Student: The target is a tail assembly chaperone from Enterobacter.

Target sequence: MINYKWSPSHLSFFPVALLSSYEEAGWDLNDLIDVSDGIYVQYTSTPPEGKQLGSVDSMPAWVDKPLPPNSEIRKAALTSLSKIYQDDIFNLNMAWVAAGVNDGVNEISKKDVILAQINNRKTQYASDRAAIIAQYPD

Starting minibinder: QPEEIIEYLLILLIYNIDDEEDFLERYDSIFDEFVEILEELPEEQKSEFLKFFIYFVEKAYEFYKEKFEDQ

Co-folded model of the target and the binder:
């Protein structure tokens, strides 16, 4: 005995006992197919992580959830990158100044080391930014 | 006038700024200019110049936090 039928177009199961009520309410149920109670139980259970209910070959199936648009992913990644960069560059700039103020003539070599670190950080930021844009294009 | 130059650079940095990445680009450009100026200064003037630069860096960081990391 079939207790439920599957509609690929509605991505839903319909109780056989209530089909006439759905049809009187105006539902288009021309695509119903018979499914076992095991299929019904399987696909009315909690979806596996990262999956949602879909239809493959007119049967219920777990399909991948849609990903956010690339523009949303890119924006979030770039915002996070910029926050980390600003904190890093502020700390390096202050270290550069401290080396220049506190140690006089001998600070030239220490200040030059910190300036190289600043320039390396800027290069890394430009590289990380380009990588994010390339990974998540429009 | 050192104080006046720093205040002018702060205005240039923040004027009509809406974009975090544009802010960072302007900031980095100004910092590079400071490094060039420092290298040309007589040694006895470098310490005082660096104190004005501290003021610039601190004010730029305060603005960034207020404008772009609100809350």
């Amino acid at each position: 005995m079939i207790n439920y039928k599957w509609s690929p177009s509605h991505l839903s199961f319909f109780p056989v006992a209530l089909l006439s009520s759905y049809e009187e309410a105006g539902w288009d149920l021309n695509d119903l197919i018979d499914v076992s109670d095991g299929i019904y139980v399987q696909y009315t259970s909690t979806p596996p992580e990262g999956k949602q209910l879909g239809s493959v070959d007119s049967m219920p199936a777990w399909v991948d959830k849609p990903l956010p648009p690339n523009s949303e992913i890119r924006k979030a990644a770039l915002t996070s990158l910029s926050k980390i960069y600003q904190d890093d560059i502020f700390n390096l700039n202050m270290a550069w100044v401290a080396a220049g103020v506190n140690d006089g003539v001998n600070e030239i070599s220490k200040k030059d080391v910190i300036l190289a670190q600043i320039n390396n950080r800027k290069t890394q930021y430009a590289s990380d930014r380009a990588a994010i844009i390339a990974q998540y294009p429009d | 006038q050192p104080e006046e130059i720093i205040e002018y650079l702060l205005i240039l940095l923040i004027y009509n700024i809406d974009d975090e990445e544009d802010f960072l680009e302007r900031y980095d450009s100004i910092f590079d200019e400071f490094v060039e100026i420092l290298e040309e200064l007589p040694e006895e003037q470098k310490s005082e110049f660096l104190k004005f630069f501290i003021y610039f860096v601190e004010k730029a960081y305060e603005f960034y936090k207020e404008k772009f990391e609100d809350q």

Tutor: All structures and outcomes here are computational predictions, not measurements.

Student: If D28I, L50F and V57I go into the binder together, is the complex more or less stable?

Tutor: Less stable, by prediction, and the mutant cannot be placed confidently. In the parent, our best design so far, D28 hydrogen-bonds to target Y85, L50 rests on target W96, G100 and V101, and V57 meets target F90, N93 and M94. No single substitution can be blamed.

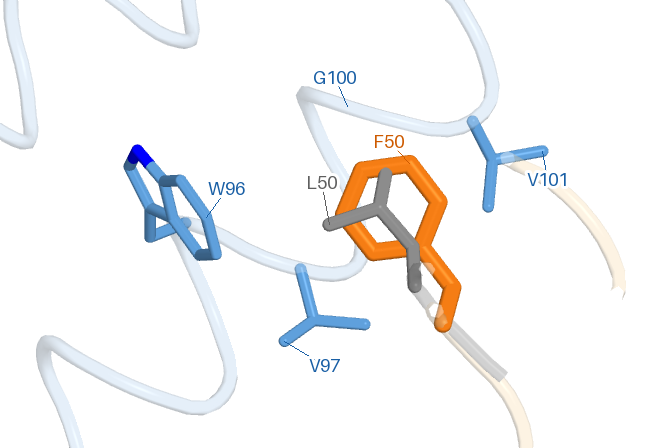
L50F near target W96, V97, G100 and V101, with the old side chain gray, the new one orange and target residues blue. Throughout, dashed lines are the polar contacts of just the one model drawn; a bond that most other predictions lack is treated as absent in the text.

Student: Does V57M favour or disfavour binding?

Tutor: Neither, in the model. Methionine keeps target N93 and M94 but loses F90, so its extra length brings no evident benefit. The parent stays.

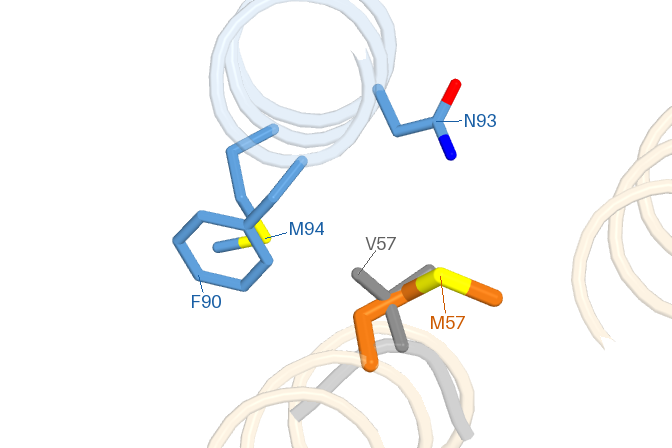
V57M near target F90, N93 and M94.

Student: Will L24Y let the binder engage the target more strongly?

Tutor: No, less strongly, the prediction says, with no reliable pose. L24, on the binder's second helix, sits against target S82, Y85 and Q86, where an aromatic ring may be too bulky.

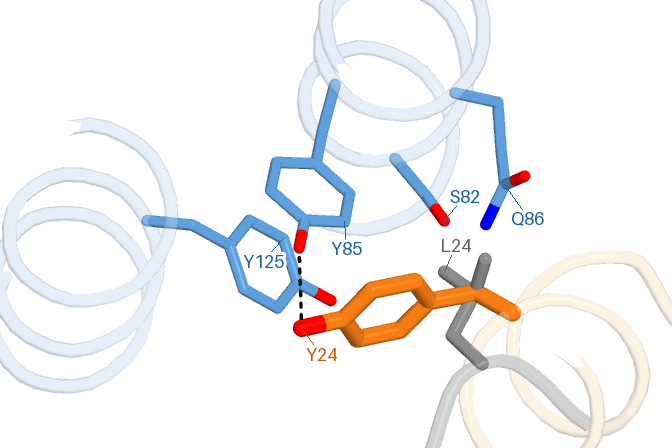
L24Y near target S82, Y85, Q86 and Y125.

Student: Tell me whether V35L improves affinity.

Tutor: No, predicted affinity is steady. Valine touches target W96 and L115, while leucine touches only W96. Either hydrophobic residue seems acceptable, and V35 stays.

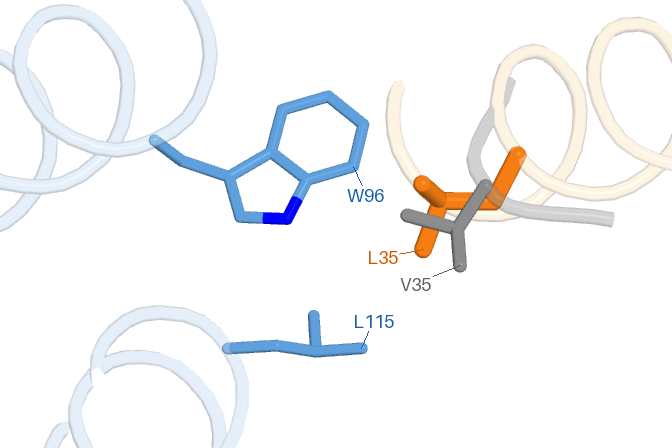
V35L near target W96 and L115.

Student: Claim: the F31V mutant and the parent bind about equally. True or false?

Tutor: False; it is predicted to bind worse, and its placement is uncertain. The F31 ring lies against target N93, W96 and I118, and valine is probably too small to span them.

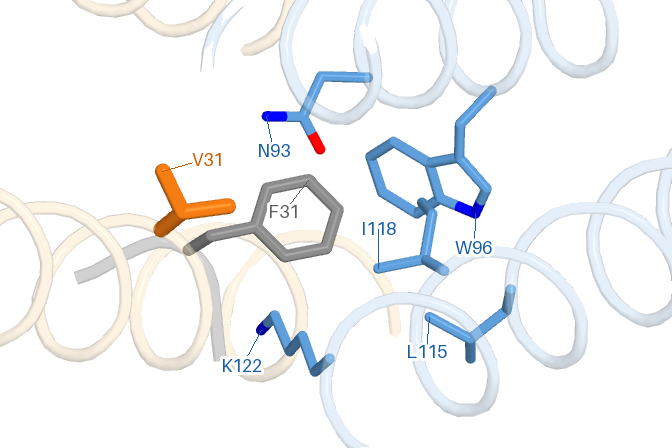
F31V near target N93, W96, L115, I118 and K122.

Student: With Y27W, L50M and E58D, is the complex more or less stable?

Tutor: Less stable in the model, which finds no convincing pose. Tryptophan removes the Y27 hydroxyl, and with it perhaps a hydrogen bond to target N93. Methionine alters the packing near target W96, while E58 only grazes target M94. Their effects cannot be separated here.

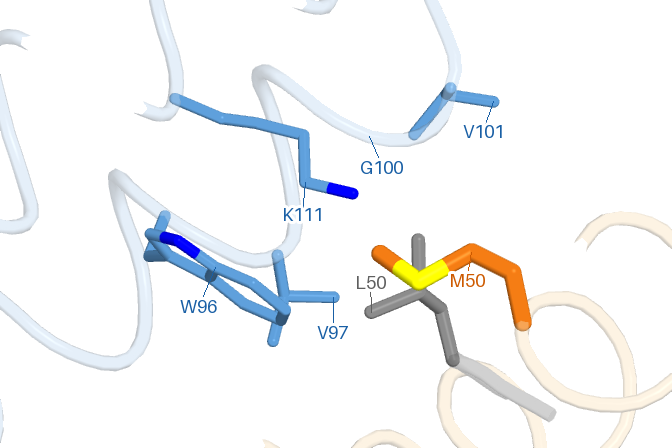
L50M near target W96, V97, G100, V101 and K111.

Student: Does E58D alone favour or disfavour binding?

Tutor: It is predicted to do neither, so E58 stays. Both acids just brush target M94, and new contacts elsewhere, with target V105 and N106, bring no net gain. This points to Y27W, L50M or both in the previous loss.

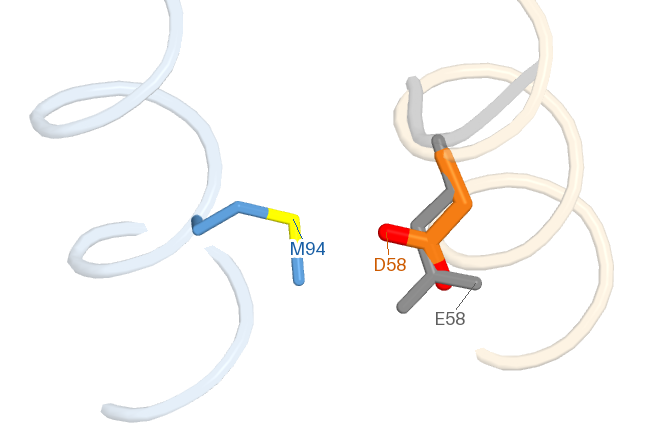
E58D near target M94.

Student: Will F31Q, L50V and I54V give stronger engagement?

Tutor: No, weaker engagement is predicted, without a dependable pose. The binder's F31, L50 and I54 cover the hydrophobic patch around target W96 and V97. Making one polar and shortening two plausibly leaves it poorly covered, though their shares are unknown.

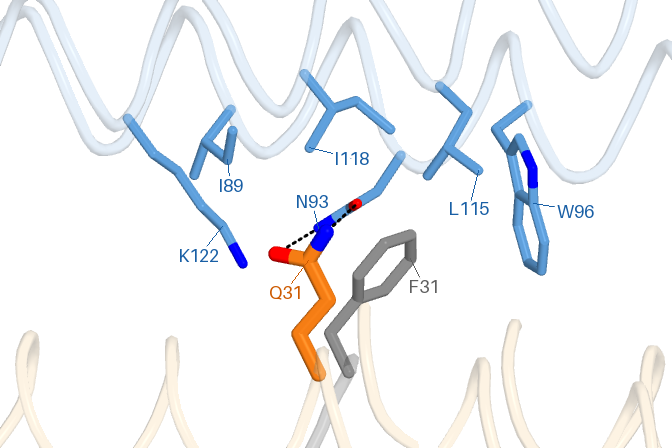
F31Q near target I89, N93, W96, L115, I118 and K122.

Student: Does K65R improve affinity?

Tutor: No, computed affinity holds level. K65 forms a salt bridge with target D87, whereas arginine makes no lasting contact. That bridge appears dispensable, but the parent stays.

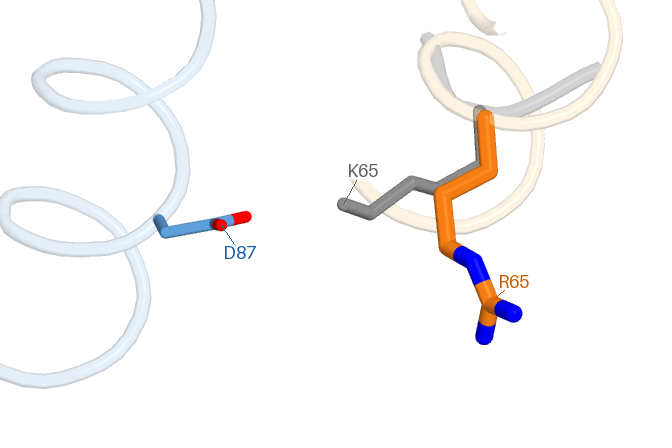
K65R near target D87.

Student: Claim: the Y27M mutant binds about as well as the parent.

Tutor: False; predicted binding is worse, and the pose is in doubt. Y27 both packs against target N93 and hydrogen-bonds to it. Methionine has neither ring nor hydroxyl, which may explain the loss.

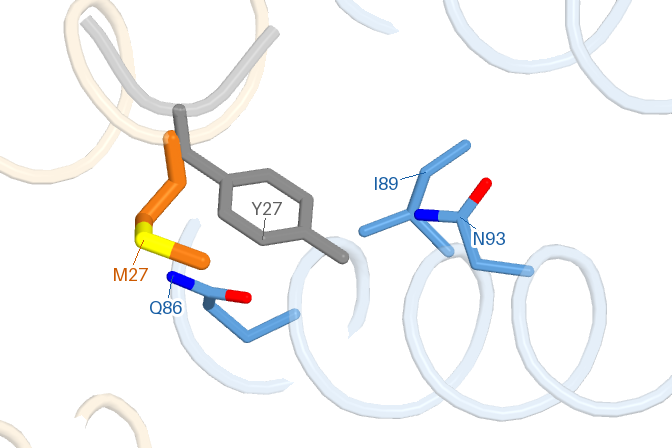
Y27M near target Q86, I89 and N93.

Student: Does Y61K make the complex more or less stable?

Tutor: Far more stable, by prediction, and this mutant becomes the parent. On the binder's third helix, Y61 hydrogen-bonds to target D87 and leans on target F90. Lysine keeps only the F90 contact. The binder's Y64 now reaches F90 as V57 leaves it, and its E69 no longer sits near the like-charged D87. A positive charge may suit this acidic neighbourhood, although K61 shows no salt bridge, and the contacts only partly explain so large a gain.

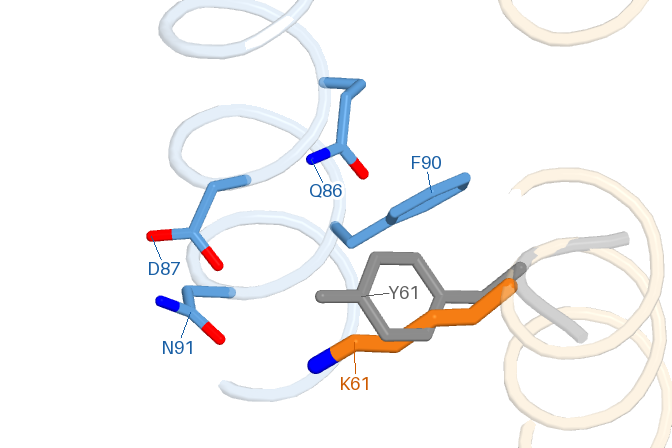
Y61K near target Q86, D87, F90 and N91.

Student: Does E58K favour or disfavour binding?

Tutor: It disfavours predicted binding. Glutamate only skims target M94, and lysine has no persistent contact. Since aspartate is tolerated, the charge reversal may matter, but the contacts do not show how.

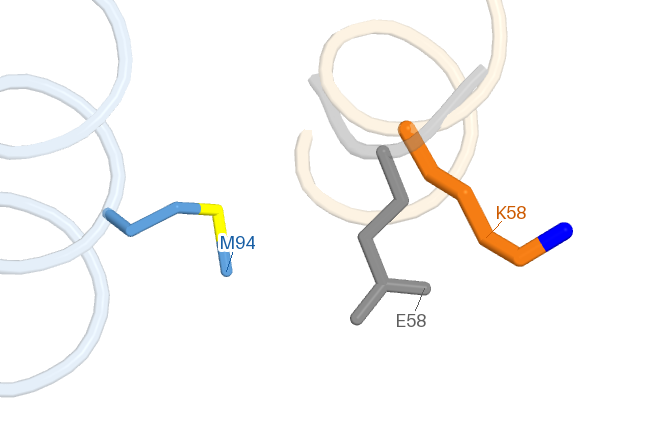
E58K near target M94.

Student: Will L50A, F53Y and Y64G let the binder engage more strongly?

Tutor: No, far less strongly in the model, with no trustworthy pose. Alanine shortens L50 against target W96, V97, G100 and V101. Tyrosine adds a hydroxyl where F53 meets W96 and V97. Glycine removes the Y64 ring from target Q86 and F90, and may loosen the helix. Any of these could contribute.

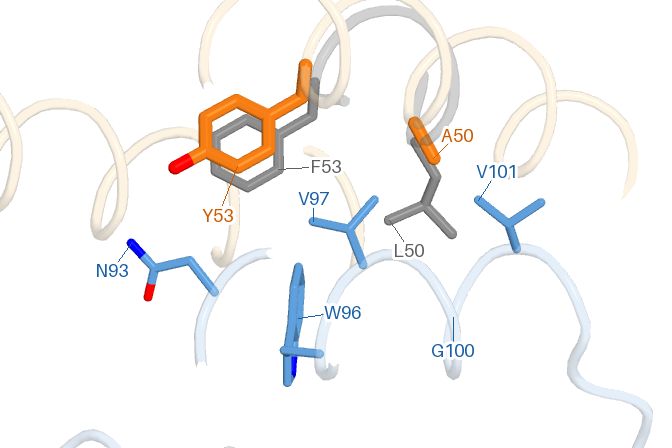
L50A and F53Y near target N93, W96, V97, G100 and V101.

Student: Tell me whether Y64Q improves affinity.

Tutor: No, predicted affinity drops. Tyrosine packs against target Q86 and F90; glutamine hydrogen-bonds to Q86 but loses F90. The binder's E20 also gains a hydrogen bond to Q86, while E20 and E21 lose some packing. The new polar contacts apparently cannot replace a ring here.

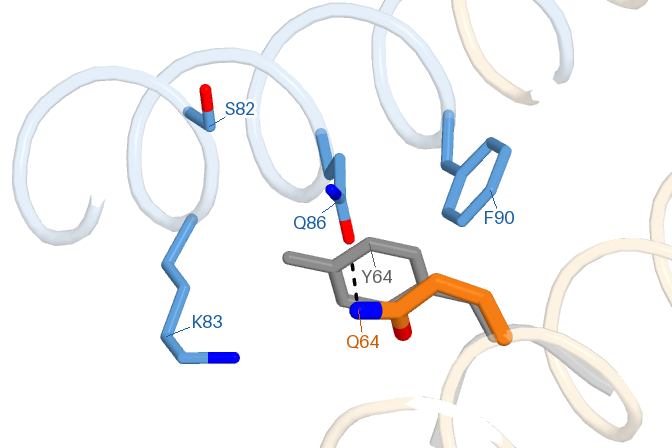
Y64Q near target S82, K83, Q86 and F90.

Student: Claim: the D28W mutant and the parent bind about equally.

Tutor: False; it is predicted to bind far worse, and cannot be positioned with confidence. D28 hydrogen-bonds to target Y85 and lies against target K122. A small acid suits a hydroxyl and a positive charge, whereas tryptophan is uncharged and may crowd them.

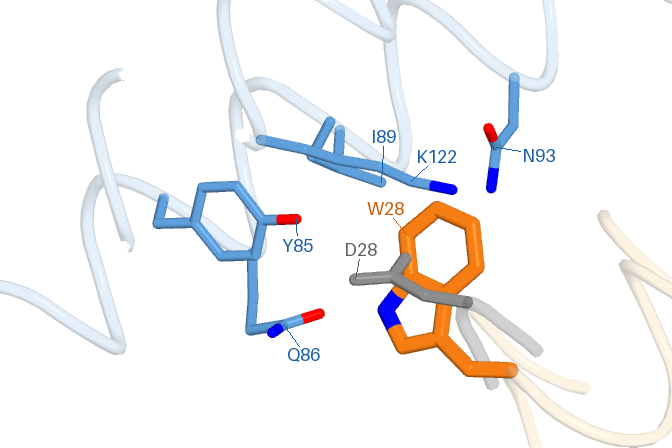
D28W near target Y85, Q86, I89, N93 and K122.

Student: With L24I, is the complex more or less stable?

Tutor: More stable, the model says, making this the new parent. Isoleucine keeps target S82 and Y85 and trades Q86 for Y125. The binder's F23 gains target Q86 and F90, and its Y27 gains I89, though D28 loses packing against Y85. Different branching at the same size seems to seat the helix better.

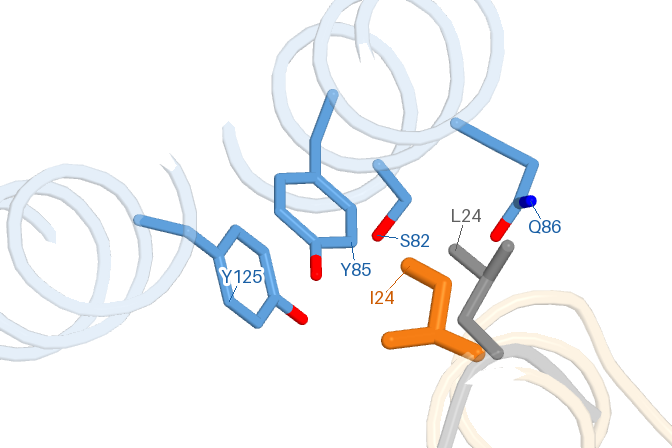
L24I near target S82, Y85, Q86 and Y125.

Student: Does L38I favour or disfavour binding?

Tutor: Neither, by prediction. Both isomers rest against target W96, so branching seems unimportant here. L38 stays.

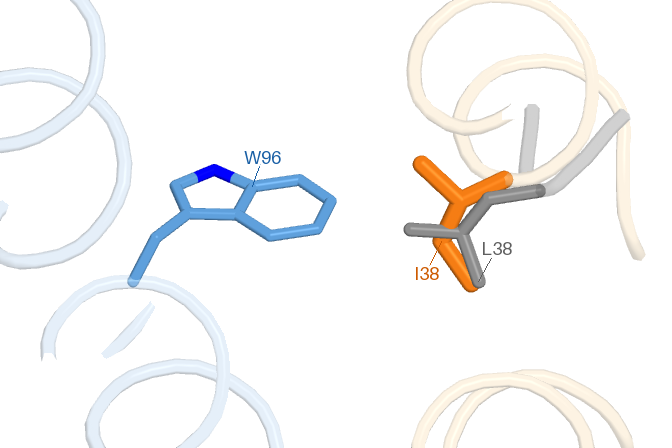
L38I near target W96.

Student: Will F53V, V57L and Y64F give stronger engagement?

Tutor: Yes, stronger engagement is predicted, and all three enter the parent. Position 53 keeps target V97 but gives up N93. Position 57, touching only target M94 in the parent, now reaches F90 and N93 too. Position 64 keeps target K83 and Q86 but loses F90. Leucine may take over space the others vacate, but the credit belongs to the set.

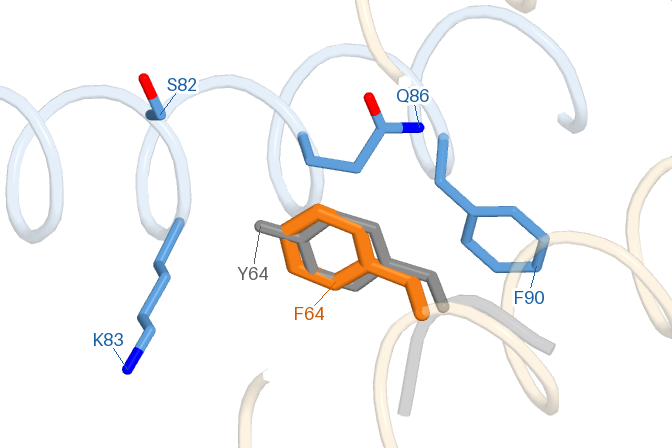
Y64F near target S82, K83, Q86 and F90.

Student: Do E21I, F31Y and F64W improve affinity?

Tutor: No, computed affinity falls, so the parent stays. Isoleucine forfeits the E21 salt bridge to target R129 and makes only glancing contacts. Tyrosine at 31 gains target V97 and a hydrogen bond to the N93 backbone, but leaves I118. Tryptophan at 64 adds target F90. The lost contacts may outweigh the new ones, though no substitution is isolated.

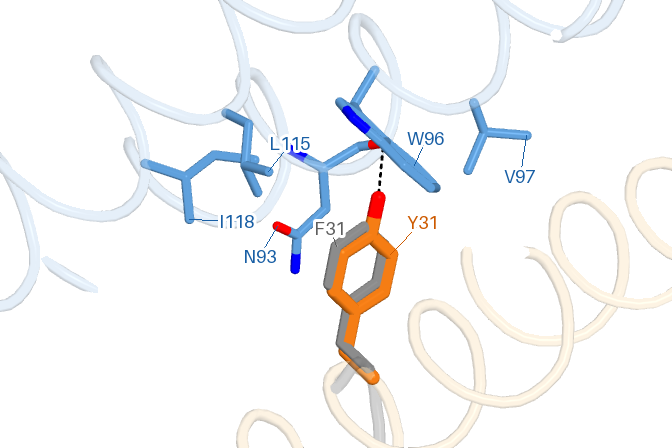
F31Y near target N93, W96, V97, L115 and I118.

Student: Which design is best overall?

Tutor: The one carrying L24I, F53V, V57L, Y61K and Y64F. It has a confidently modelled interface and is predicted to bind far better than the start.

Final sequence: QPEEIIEYLLILLIYNIDDEEDFIERYDSIFDEFVEILEELPEEQKSEFLKFVIYFLEKAKEFFKEKFEDQ

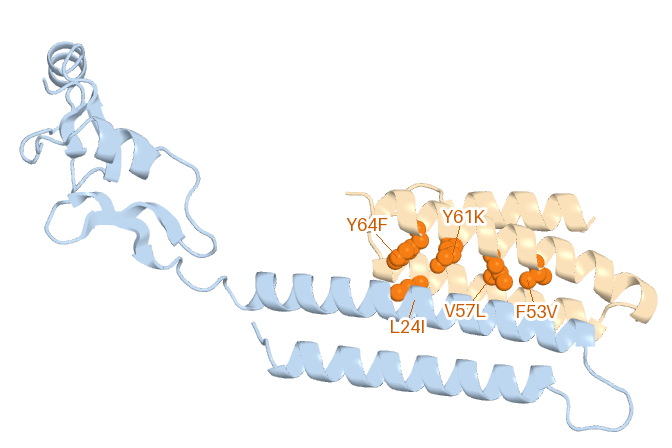
The whole final complex, with the target pale blue, the binder pale orange and side chains that differ from the start as orange spheres.

Student: What does this target want from a binder?

Tutor: The predictions favour hydrophobic cover from the binder's second and third helices. Around target W96 and V97, that means phenylalanine at 31 and aliphatic residues at 35, 38, 50 and 54, with some latitude at 35 and 38. Isoleucine suits 24, against target Y85 and Y125. Lysine at 61, beside target F90, gives the largest predicted gain, and V53, L57 and F64 help as a group.

The favoured design also keeps polar pairings: binder Y27 with target N93, D28 with Y85, D32 with K122, and E21 with R129. The last two are never tested alone.

The predictions argue against bulky rings at 24 or 28, valine at 31, methionine at 27, lysine at 58 and glutamine in place of the ring at 64. Every mutant that alters L50 also fares worse, though always alongside other substitutions.